Reading antibody mutations against pyrroloquinoline quinone biosynthesis protein D

The target, Micromonospora pyrroloquinoline quinone biosynthesis protein D or a domain of it: MTPDTVPSLKLDTRWRSFRGKVFIARGDQAFELSEVAAFVYKRIDGNRSIRQIGEELAGEYDIPVDEAVSDIVELLTDLASAGVIDVKSA

The starting antibody Fv, with its heavy-chain and light-chain variable domains: VH: EVQLVESGGGLVQPGGSLRLSCAASGFTISNYDIHWVRQAPGKGLEWVASIYQSDGSTSYADSVKGRFTISADTSKNTAYLQMNSLRAEDTAVYYCARDNSATGYIDEFYDGFLYWGQGTLVTVSS VL: DIQMTQSPSSLSASVGDRVTITCRASQSIDYELAWYQQKPGKAPKLLIYSATKLESGVPSRFSGSRSGTDFTLTISSLQPEDFATYYCQQSYDDSTFGQGTKVEIK

Predicted starting complex, target first:
């Protein structure tokens, strides 16, 4: 998974956005994403790269872009392992 | 073809009850969030209630909380709005709507109500 | 509750005019804002979702933008079929609609 990877939401995943959080359910798994993680999840659209999402995150939270990209890679690695996003070929 | 058809509207006295139905076709209702939105004559849109498929939770506008209940019956592919303790200010056209944030078909975050029914009129008057 | 203050409440415009309608949220709602068009006797029609994304089949003369808690719907060149009432909707905390903007022919 690299900064040029373009993630998409995995089909058959249920989600709800509420007060800056995202609640995800797939199969018997459930996740609650806090505001920063929810910000990233809501920008997954099969079009924006991790770098592009990172630039938005960095601007919104006033942090270095490299730090934002690193945090997104970590988050998306966890979500991919849980089967809620698709990060196959870029 | 995705369709939503509301029914069950009519004339009811204050304090009365009414149940609205939202029959879905072209999709399985348990896979999508369903919303009720109302519009009083000559007025704007007002969100009323939602049922969410991620966890089965429901939410209500403050103006109807405690009086209205949203539910769904997957065997009939239909959502419902049970309206109790009706008031004159509940007089409106009631729409049901589906967002496009569906599980199974959308690979991006989506927050708009794409599909709407034709509406059913509820009149609360003595 | 999040209040959506929509302005103006009505406007008159000619075919070909650039029309701008704004909504202000009472708090941050990120990009969770949609725009709808409604004609008399009809259900609302989704134009814009996620503040800036154009719904499929909606003409490209419609666009949405965000600056902080201020959101704008723009019609770049008004057409006869665009005379309608327009609503914004936040979906960050349940849902709230703006009070509407009626666009009338001048």
């Amino acid at each position: 998974m690299t900064p040029d990877t373009v993630p998409s939401l995995k089909l058959d995943t249920r989600w709800r956005s509420f007060r800056g959080k995202v609640f995800i359910a797939r199969g018997d798994q459930a996740f609650e994403l806090s505001e920063v993680a929810a910000f990233v999840y809501k920008r997954i659209d099969g079009n924006r790269s991790i770098r592009q999402i990172g630039e938005e995150l960095a601007g919104e939270y006033d942090i270095p872009v490299d730090e934002a990209v690193s945090d997104i890679v970590e988050l998306l690695t966890d979500l991919a392992s849980a089967g809620v996003i698709d990060v196959k070929s870029a | 073809e995705v369709q939503l058809v509301e029914s069950g509207g009519g004339l009811v006295q204050p304090g009365g009850s009414l149940r609205l139905s939202c029959a879905a076709s072209g999709f399985t209702i348990s896979n999508y969030d369903i919303h009720w939105v109302r519009q009083a004559p000559g007025k704007g849109l007002e969100w009323v209630a939602s049922i969410y498929q991620s966890d089965g939770s429901t939410s209500y506008a403050d103006s109807v909380k405690g009086r209205f209940t949203i539910s769904a019956d997957t065997s009939k592919n239909t959502a419902y709005l049970q309206m109790n303790s009706l008031r004159a200010e509940d007089t409106a056209v009631y729409y049901c709507a589906r967002d496009n944030s569906a599980t199974g078909y959308i690979d991006e975050f989506y927050d708009g109500f794409l599909y709407w029914g034709q509406g059913t009129l509820v009149t609360v008057s003595s | 509750d999040i209040q959506m203050t929509q302005s103006p409440s009505s406007l008159s415009a000619s075919v070909g005019d650039r029309v701008t309608i704004t909504c202000r949220a009472s708090q941050s709602i990120d990009y969770e804002l949609a725009w709808y068009q409604q004609k008399p006797g009809k259900a609302p029609k989704l134009l814009i979702y996620s503040a800036t994304k154009l719904e499929s089949g909606v003409p490209s003369r419609f666009s949405g933008s965000r600056s902080g808690t201020d959101f704008t719907l723009t019609i770049s060149s008004l057409q006869p079929e665009d005379f309608a009432t327009y609503y914004c909707q936040q979906s960050y905390d349940d849902s709230t609609f703006g009070q509407g903007t009626k666009v009338e022919i001048k």

The site included a target strand from Arg14 to Phe18, the loops on either side, and a helical stretch carrying Tyr41, Lys42 and Arg43, followed by Ile44 and Asp45. It was rich in positive charge, with Trp15 as a prominent aromatic group. Antibody residues are numbered sequentially along each chain, not by an antibody numbering scheme.

All structures and outcomes here were predicted by a model, and none was tested experimentally. Each design was made from, and compared with, the best one so far, called the reference.

The first design carried light-chain Thr52Asp in CDR-L2, where the threonine had no steady contact with the target. Predicted binding worsened sharply. The model could not place the variant with confidence, so even a position without contacts was sensitive, for reasons the structure did not reveal.

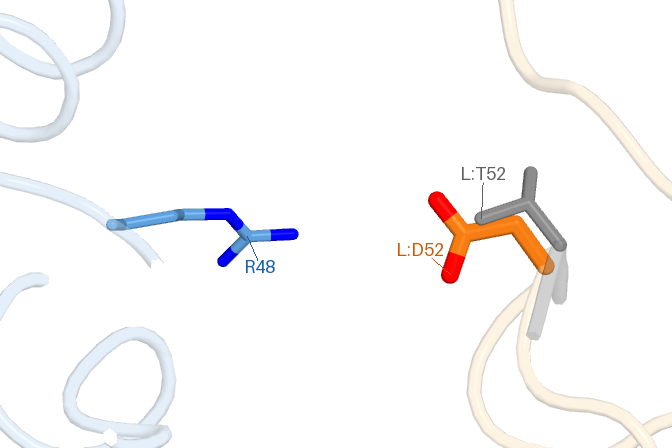
Light-chain Thr52Asp with target Arg48, showing the old side chain in gray, the new one in orange and the target in blue. The close-ups each come from a single predicted structure, whose polar contacts are dashed; some don't hold up in repeat predictions, and the text doesn't count them.

Light-chain Asp93Gln changed a CDR-L3 residue that lay against target Arg19 and formed a salt bridge with it. The computed verdict was a large loss, with no reliable pose. Glutamine can make hydrogen bonds but has no charge, which suggests that the ion pair mattered.

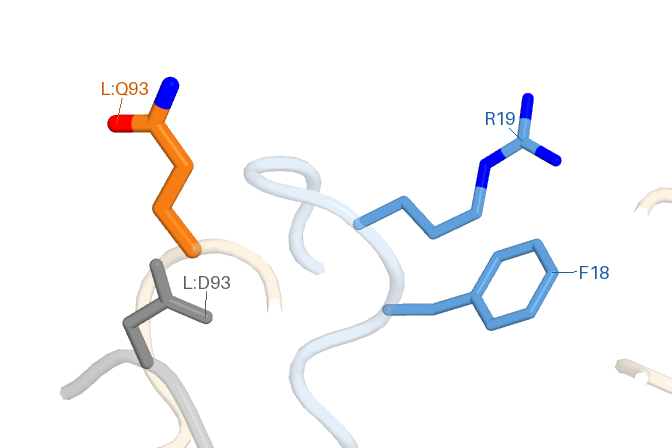
Light-chain Asp93Gln with target Phe18 and Arg19.

Heavy-chain Tyr110Phe removed the hydroxyl from a CDR-H3 residue that only grazed target Trp15. The predicted affinity fell far below that of the reference, and the pose became uncertain. So light a contact did not explain this, though the hydroxyl may have helped hold the loop in shape.

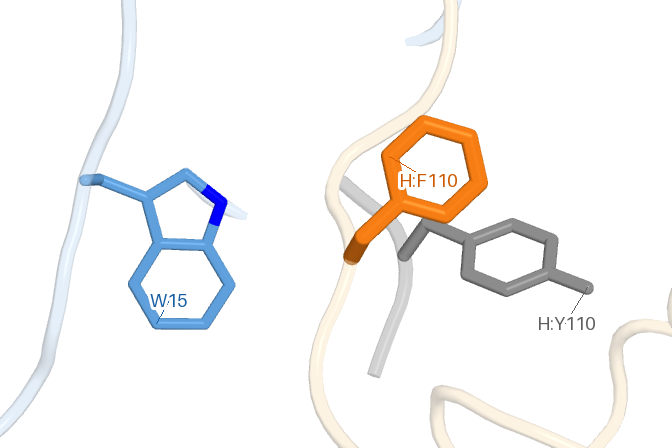
Heavy-chain Tyr110Phe with target Trp15.

The next design combined heavy-chain Asn31Asp, in CDR-H1, with heavy-chain Tyr110Val. The old residues had brushed target Arg14 and Trp15, respectively. Modelled binding worsened greatly, and no dependable complex emerged. Losing the tyrosine again was a plausible cause, but the two effects could not be separated.

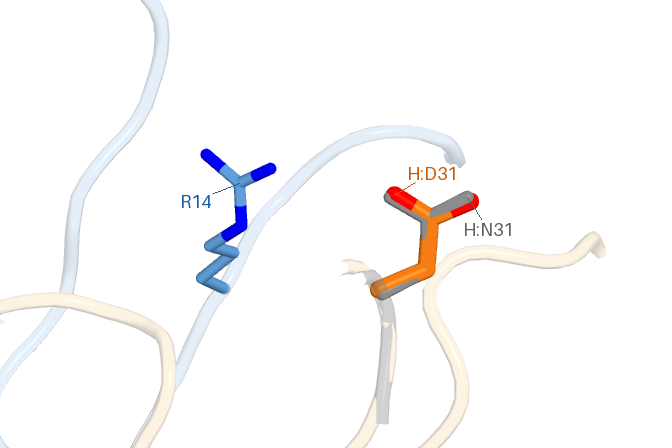
Heavy-chain Asn31Asp, overlaid on the earlier pose, with target Arg14.

Light-chain Lys53Asn replaced a CDR-L2 lysine that formed a salt bridge with target Asp45 while sitting near the like charge of target Arg48. The predicted verdict was a loss, and the placement was uncertain. The attraction to Asp45 was probably worth more than any relief from repulsion.

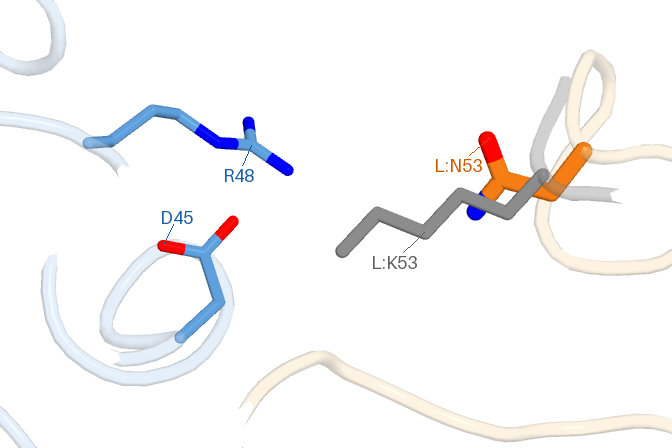
Light-chain Lys53Asn with target Asp45 and Arg48.

Heavy-chain Ser54Asp was paired with light-chain Tyr92Glu. The CDR-H2 serine had rested on target Trp15. The CDR-L3 tyrosine had lain against target Arg19 and Gly20, with a main-chain hydrogen bond to Arg19 and a hydrogen bond to the Gly20 backbone. The expected affinity trailed the reference by a wide margin, without a trustworthy pose. Both mutations put charge where there had been packing, and either could have been responsible.

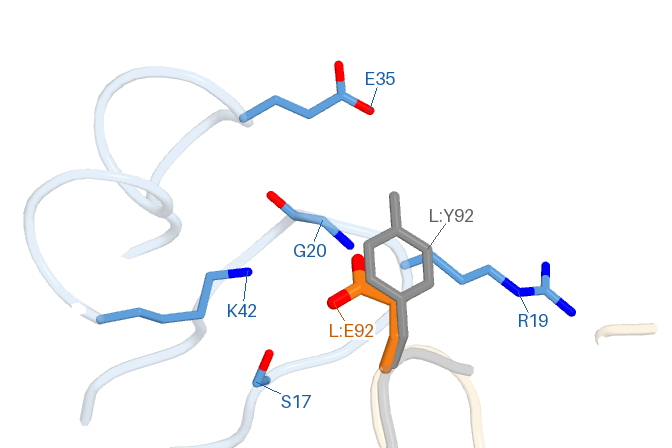
Light-chain Tyr92Glu, overlaid on the earlier pose, with target Ser17, Arg19, Gly20, Glu35 and Lys42.

Another design joined heavy-chain Tyr52Glu, in CDR-H2, with heavy-chain Gly104Ala, in CDR-H3. The tyrosine had packed against target Arg16, and the glycine had skimmed target Leu11 and Asp12. Predicted binding worsened sharply, and the model found no convincing placement. Glutamate offers arginine an opposite charge but lacks a ring's flat surface. That may have mattered, although the alanine could also have contributed.

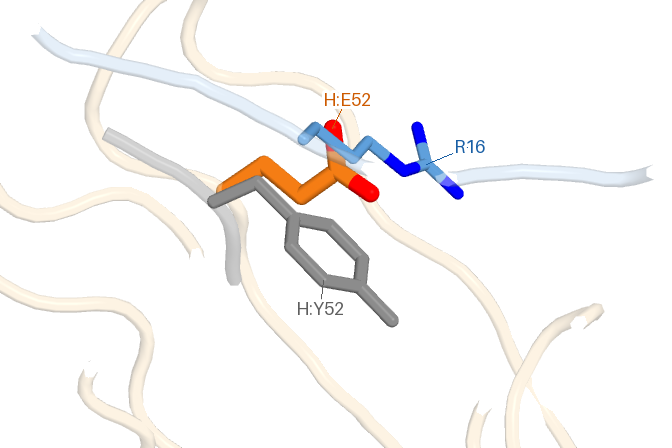
Heavy-chain Tyr52Glu, overlaid on the earlier pose, with target Arg16.

Heavy-chain Phe109Leu altered the CDR-H3 ring that nestled against target Trp15, Ser17 and Lys42. The computed verdict was a large loss, leaving the pose unresolved. Leucine is hydrophobic too, so the likely lesson was that this spot needed the size and flatness of an aromatic ring.

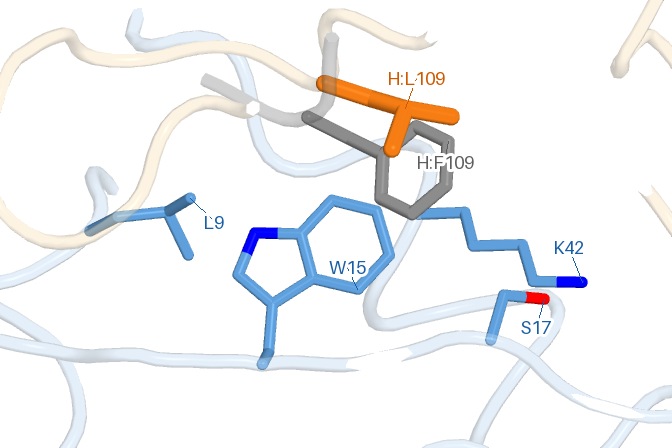
Heavy-chain Phe109Leu with target Leu9, Trp15, Ser17 and Lys42.

Heavy-chain Gly104Asp added a side chain where the glycine had skimmed target Leu11 and Asp12. The predicted affinity exceeded that of the reference, and this design took its place. The aspartate only brushed Leu11, while elsewhere light-chain Glu32 gained packing against target Lys42. Its own contacts did not explain the gain, but it may have steadied the loop or complemented the site's overall positive charge.

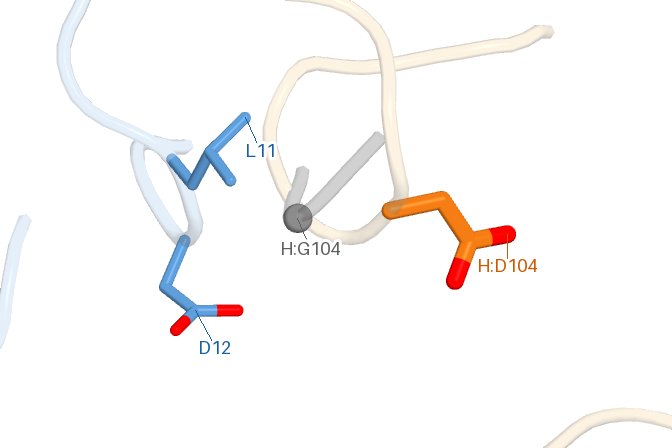
Heavy-chain Gly104Asp with target Leu11 and Asp12.

Heavy-chain Ser54Asp was then made alone, in a reference where the serine rested on target Arg14 and Trp15. Modelled binding worsened greatly, with no reliable pose. A nearby arginine was not enough to make an acid welcome, perhaps because a larger, charged group fitted poorly against the tryptophan.

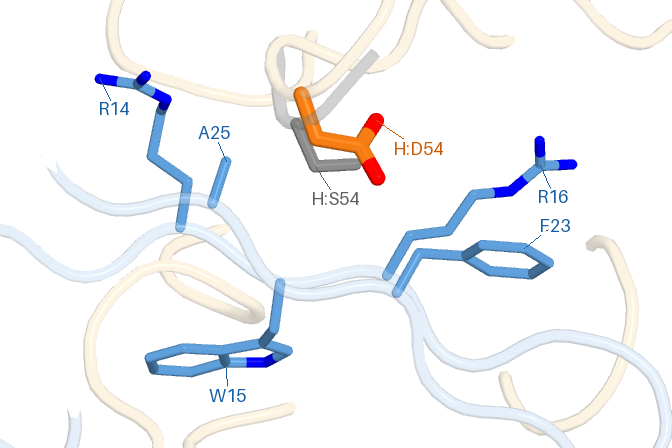
Heavy-chain Ser54Asp, overlaid on the earlier pose, with target Arg14, Trp15, Arg16, Phe23 and Ala25.

Heavy-chain Asp104Asn neutralized the aspartate that brushed target Leu11. The predicted verdict was a large loss, and the complex could not be placed confidently. Asparagine is nearly the same shape, so the comparison pointed to the carboxylate, although no direct contact showed why.

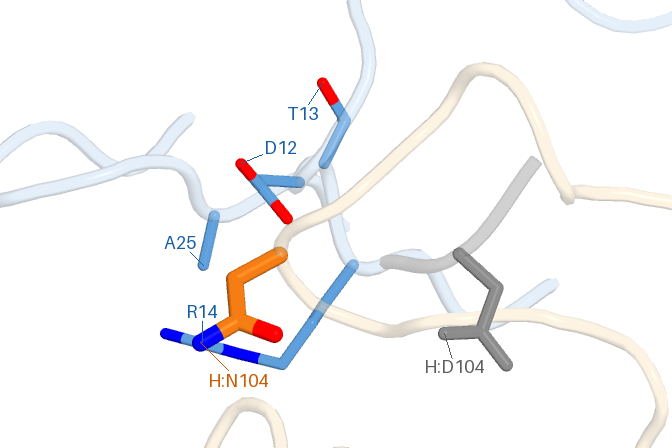
Heavy-chain Asp104Asn, overlaid on the earlier pose, with target Asp12, Thr13, Arg14 and Ala25.

Heavy-chain Ser59Tyr enlarged a CDR-H2 residue that hydrogen-bonded to target Arg16. The expected affinity trailed that of the reference. The tyrosine kept that bond and reached target Phe18, and heavy-chain Asp55 gained a salt bridge with Arg16. However, heavy-chain Ser54 lost its packing on target Arg14 and Trp15, and light-chain Tyr31 came away from target Arg43. The bulky ring seemed to shift the antibody, costing more than its new contacts returned.

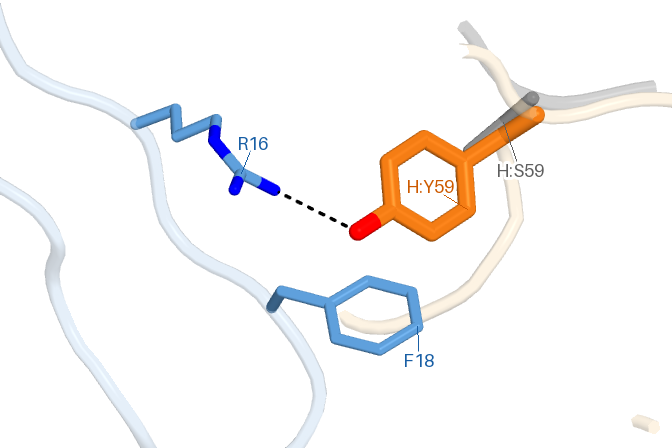
Heavy-chain Ser59Tyr with target Arg16 and Phe18.

Light-chain Tyr31Phe removed the hydroxyl from a CDR-L1 ring that lay against target Arg43. Predicted binding improved, and this design became the reference. The phenylalanine packed against both target Lys42 and Arg43, although light-chain Glu32 lost its packing on Lys42. Lysine and arginine have long hydrocarbon stems beneath their charged tips, and a less polar ring probably suited those stems better.

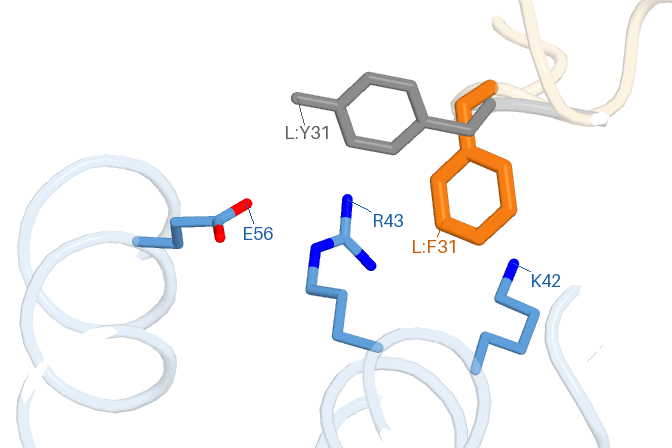
Light-chain Tyr31Phe with target Lys42, Arg43 and Glu56.

Light-chain Tyr92Leu replaced the tyrosine that packed against and hydrogen-bonded to target Arg19 and Gly20. The computed verdict was a large loss, with no dependable pose. Leucine could in principle keep the main-chain bond, so the tyrosine side chain was probably needed to seat this loop.

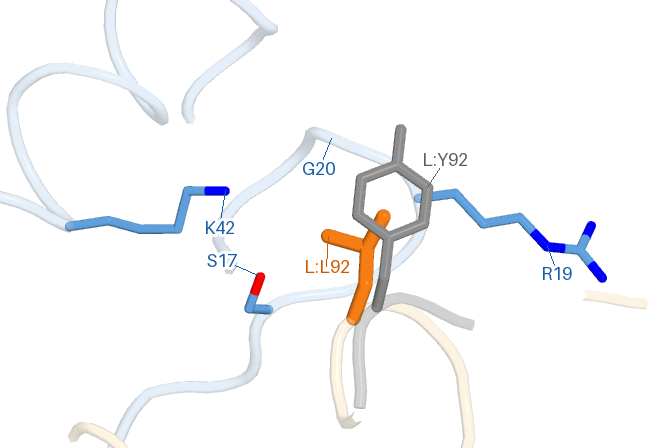
Light-chain Tyr92Leu, overlaid on the earlier pose, with target Ser17, Arg19, Gly20 and Lys42.

Heavy-chain Asp107Thr came together with light-chain Phe31Ile. The CDR-H3 aspartate had touched target Ser8 and made a main-chain hydrogen bond with target Leu9, while the phenylalanine had covered target Lys42 and Arg43. The predicted affinity exceeded that of the reference, and both mutations were carried forward.

The threonine kept the Leu9 bond but not the Ser8 contact, and the isoleucine still covered both basic residues. Heavy-chain Phe109 gained packing on target Tyr41, light-chain Asp30 and Glu32 gained packing on Lys42, and heavy-chain Asp104 no longer sat close to the like charge of target Asp12. The antibody appeared to settle more snugly against the helix, but neither mutation could be credited alone.

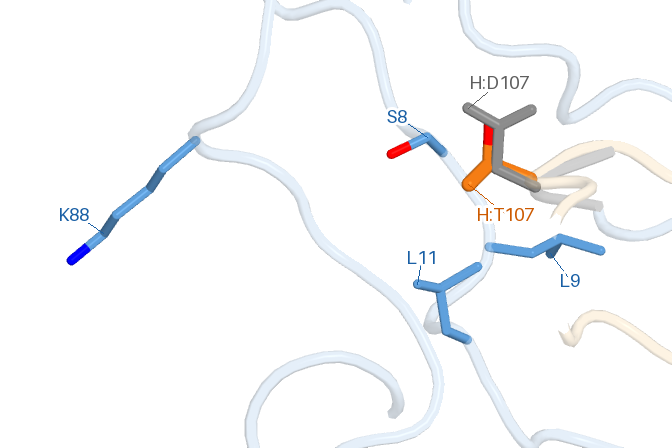
Heavy-chain Asp107Thr with target Ser8, Leu9, Leu11 and Lys88.

Heavy-chain Phe109Asp replaced the ring that now lay against target Trp15, Ser17, Tyr41 and Lys42, at a position whose backbone hydrogen-bonded to that of target Ile44. Modelled binding worsened sharply, and the pose was uncertain. As with leucine, losing the ring was the likely cause, and burying a charge may have added to the cost.

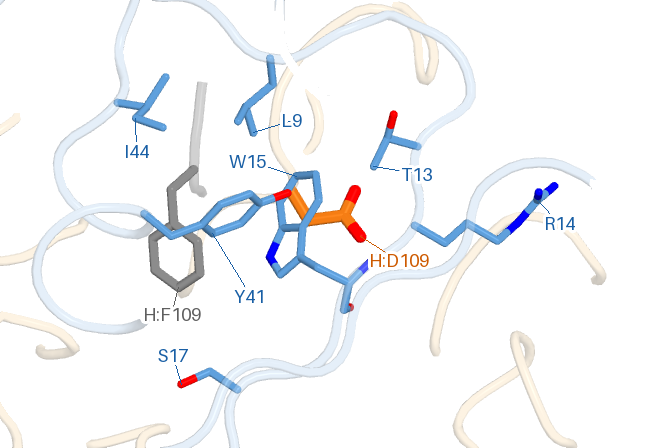
Heavy-chain Phe109Asp, overlaid on the earlier pose, with target Leu9, Thr13, Arg14, Trp15, Ser17, Tyr41 and Ile44.

Light-chain Ile31Asp put an acid where the isoleucine had packed against target Lys42 and Arg43. The predicted verdict was a loss. The aspartate did form a salt bridge with Arg43, but the packing disappeared, and light-chain Asp30 traded its packing on Lys42 for target Phe39. With light-chain Asp30 and Glu32 already supplying negative charge, a nonpolar surface between them seemed more useful.

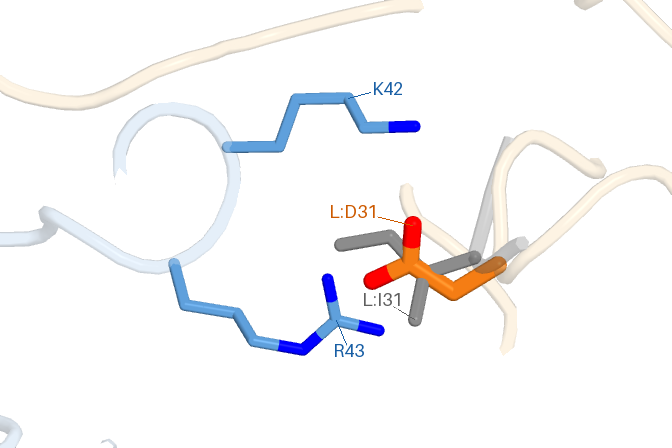
Light-chain Ile31Asp with target Lys42 and Arg43.

Heavy-chain Thr103Asp changed a CDR-H3 residue that lightly touched target Leu11, Asp12 and Thr13. The expected affinity about equalled that of the reference, which was retained. The new aspartate sat near the like charge of Asp12 and found no partner, suggesting a peripheral position that tolerated the charge without profiting from it.

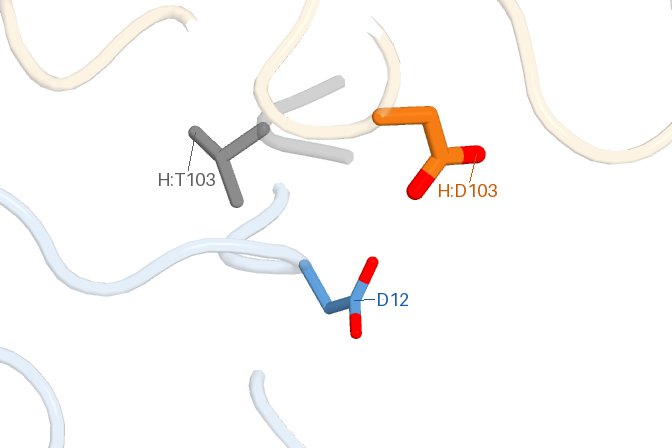
Heavy-chain Thr103Asp with target Asp12, the old binder overlaid on the new pose.

The best design overall carried heavy-chain Gly104Asp, heavy-chain Asp107Thr and light-chain Tyr31Ile, the last reached by way of phenylalanine. It was predicted to bind far better than the start, with a confidently modelled interface.

Its sequence: VH: EVQLVESGGGLVQPGGSLRLSCAASGFTISNYDIHWVRQAPGKGLEWVASIYQSDGSTSYADSVKGRFTISADTSKNTAYLQMNSLRAEDTAVYYCARDNSATDYITEFYDGFLYWGQGTLVTVSS VL: DIQMTQSPSSLSASVGDRVTITCRASQSIDIELAWYQQKPGKAPKLLIYSATKLESGVPSRFSGSRSGTDFTLTISSLQPEDFATYYCQQSYDDSTFGQGTKVEIK

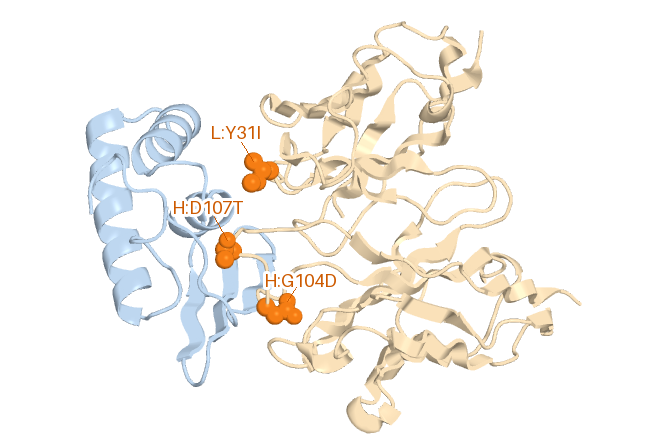
The whole final complex, with the target in pale blue, the binder in pale orange and side chains that differ from the start as orange spheres.

Taken together, the predictions favored an interface anchored by aromatic rings. Heavy-chain Phe109 lay among target Trp15, Ser17, Tyr41 and Lys42, and light-chain Tyr92 met target Arg19 and Gly20. Leucine could stand in for neither. Heavy-chain Tyr110 was also best left intact, as was heavy-chain Tyr52 against target Arg16, though the latter was never mutated alone. Small serines suited heavy-chain positions 54 and 59, and heavy-chain Thr107 kept the backbone bond to target Leu9.

The predictions also favored charge in particular places: light-chain Asp93 for target Arg19, light-chain Lys53 for target Asp45, and aspartate at heavy-chain position 104, whose role remained unexplained. Target Lys42 and Arg43 were best served by a nonpolar side chain at light-chain position 31, flanked by the salt bridges of light-chain Asp30 and Glu32. The changes to avoid were removing those rings or established ion pairs, adding bulk at heavy-chain position 59, and adding acids merely because the target was basic, whether at light-chain position 52 or where a residue was already packing against the target.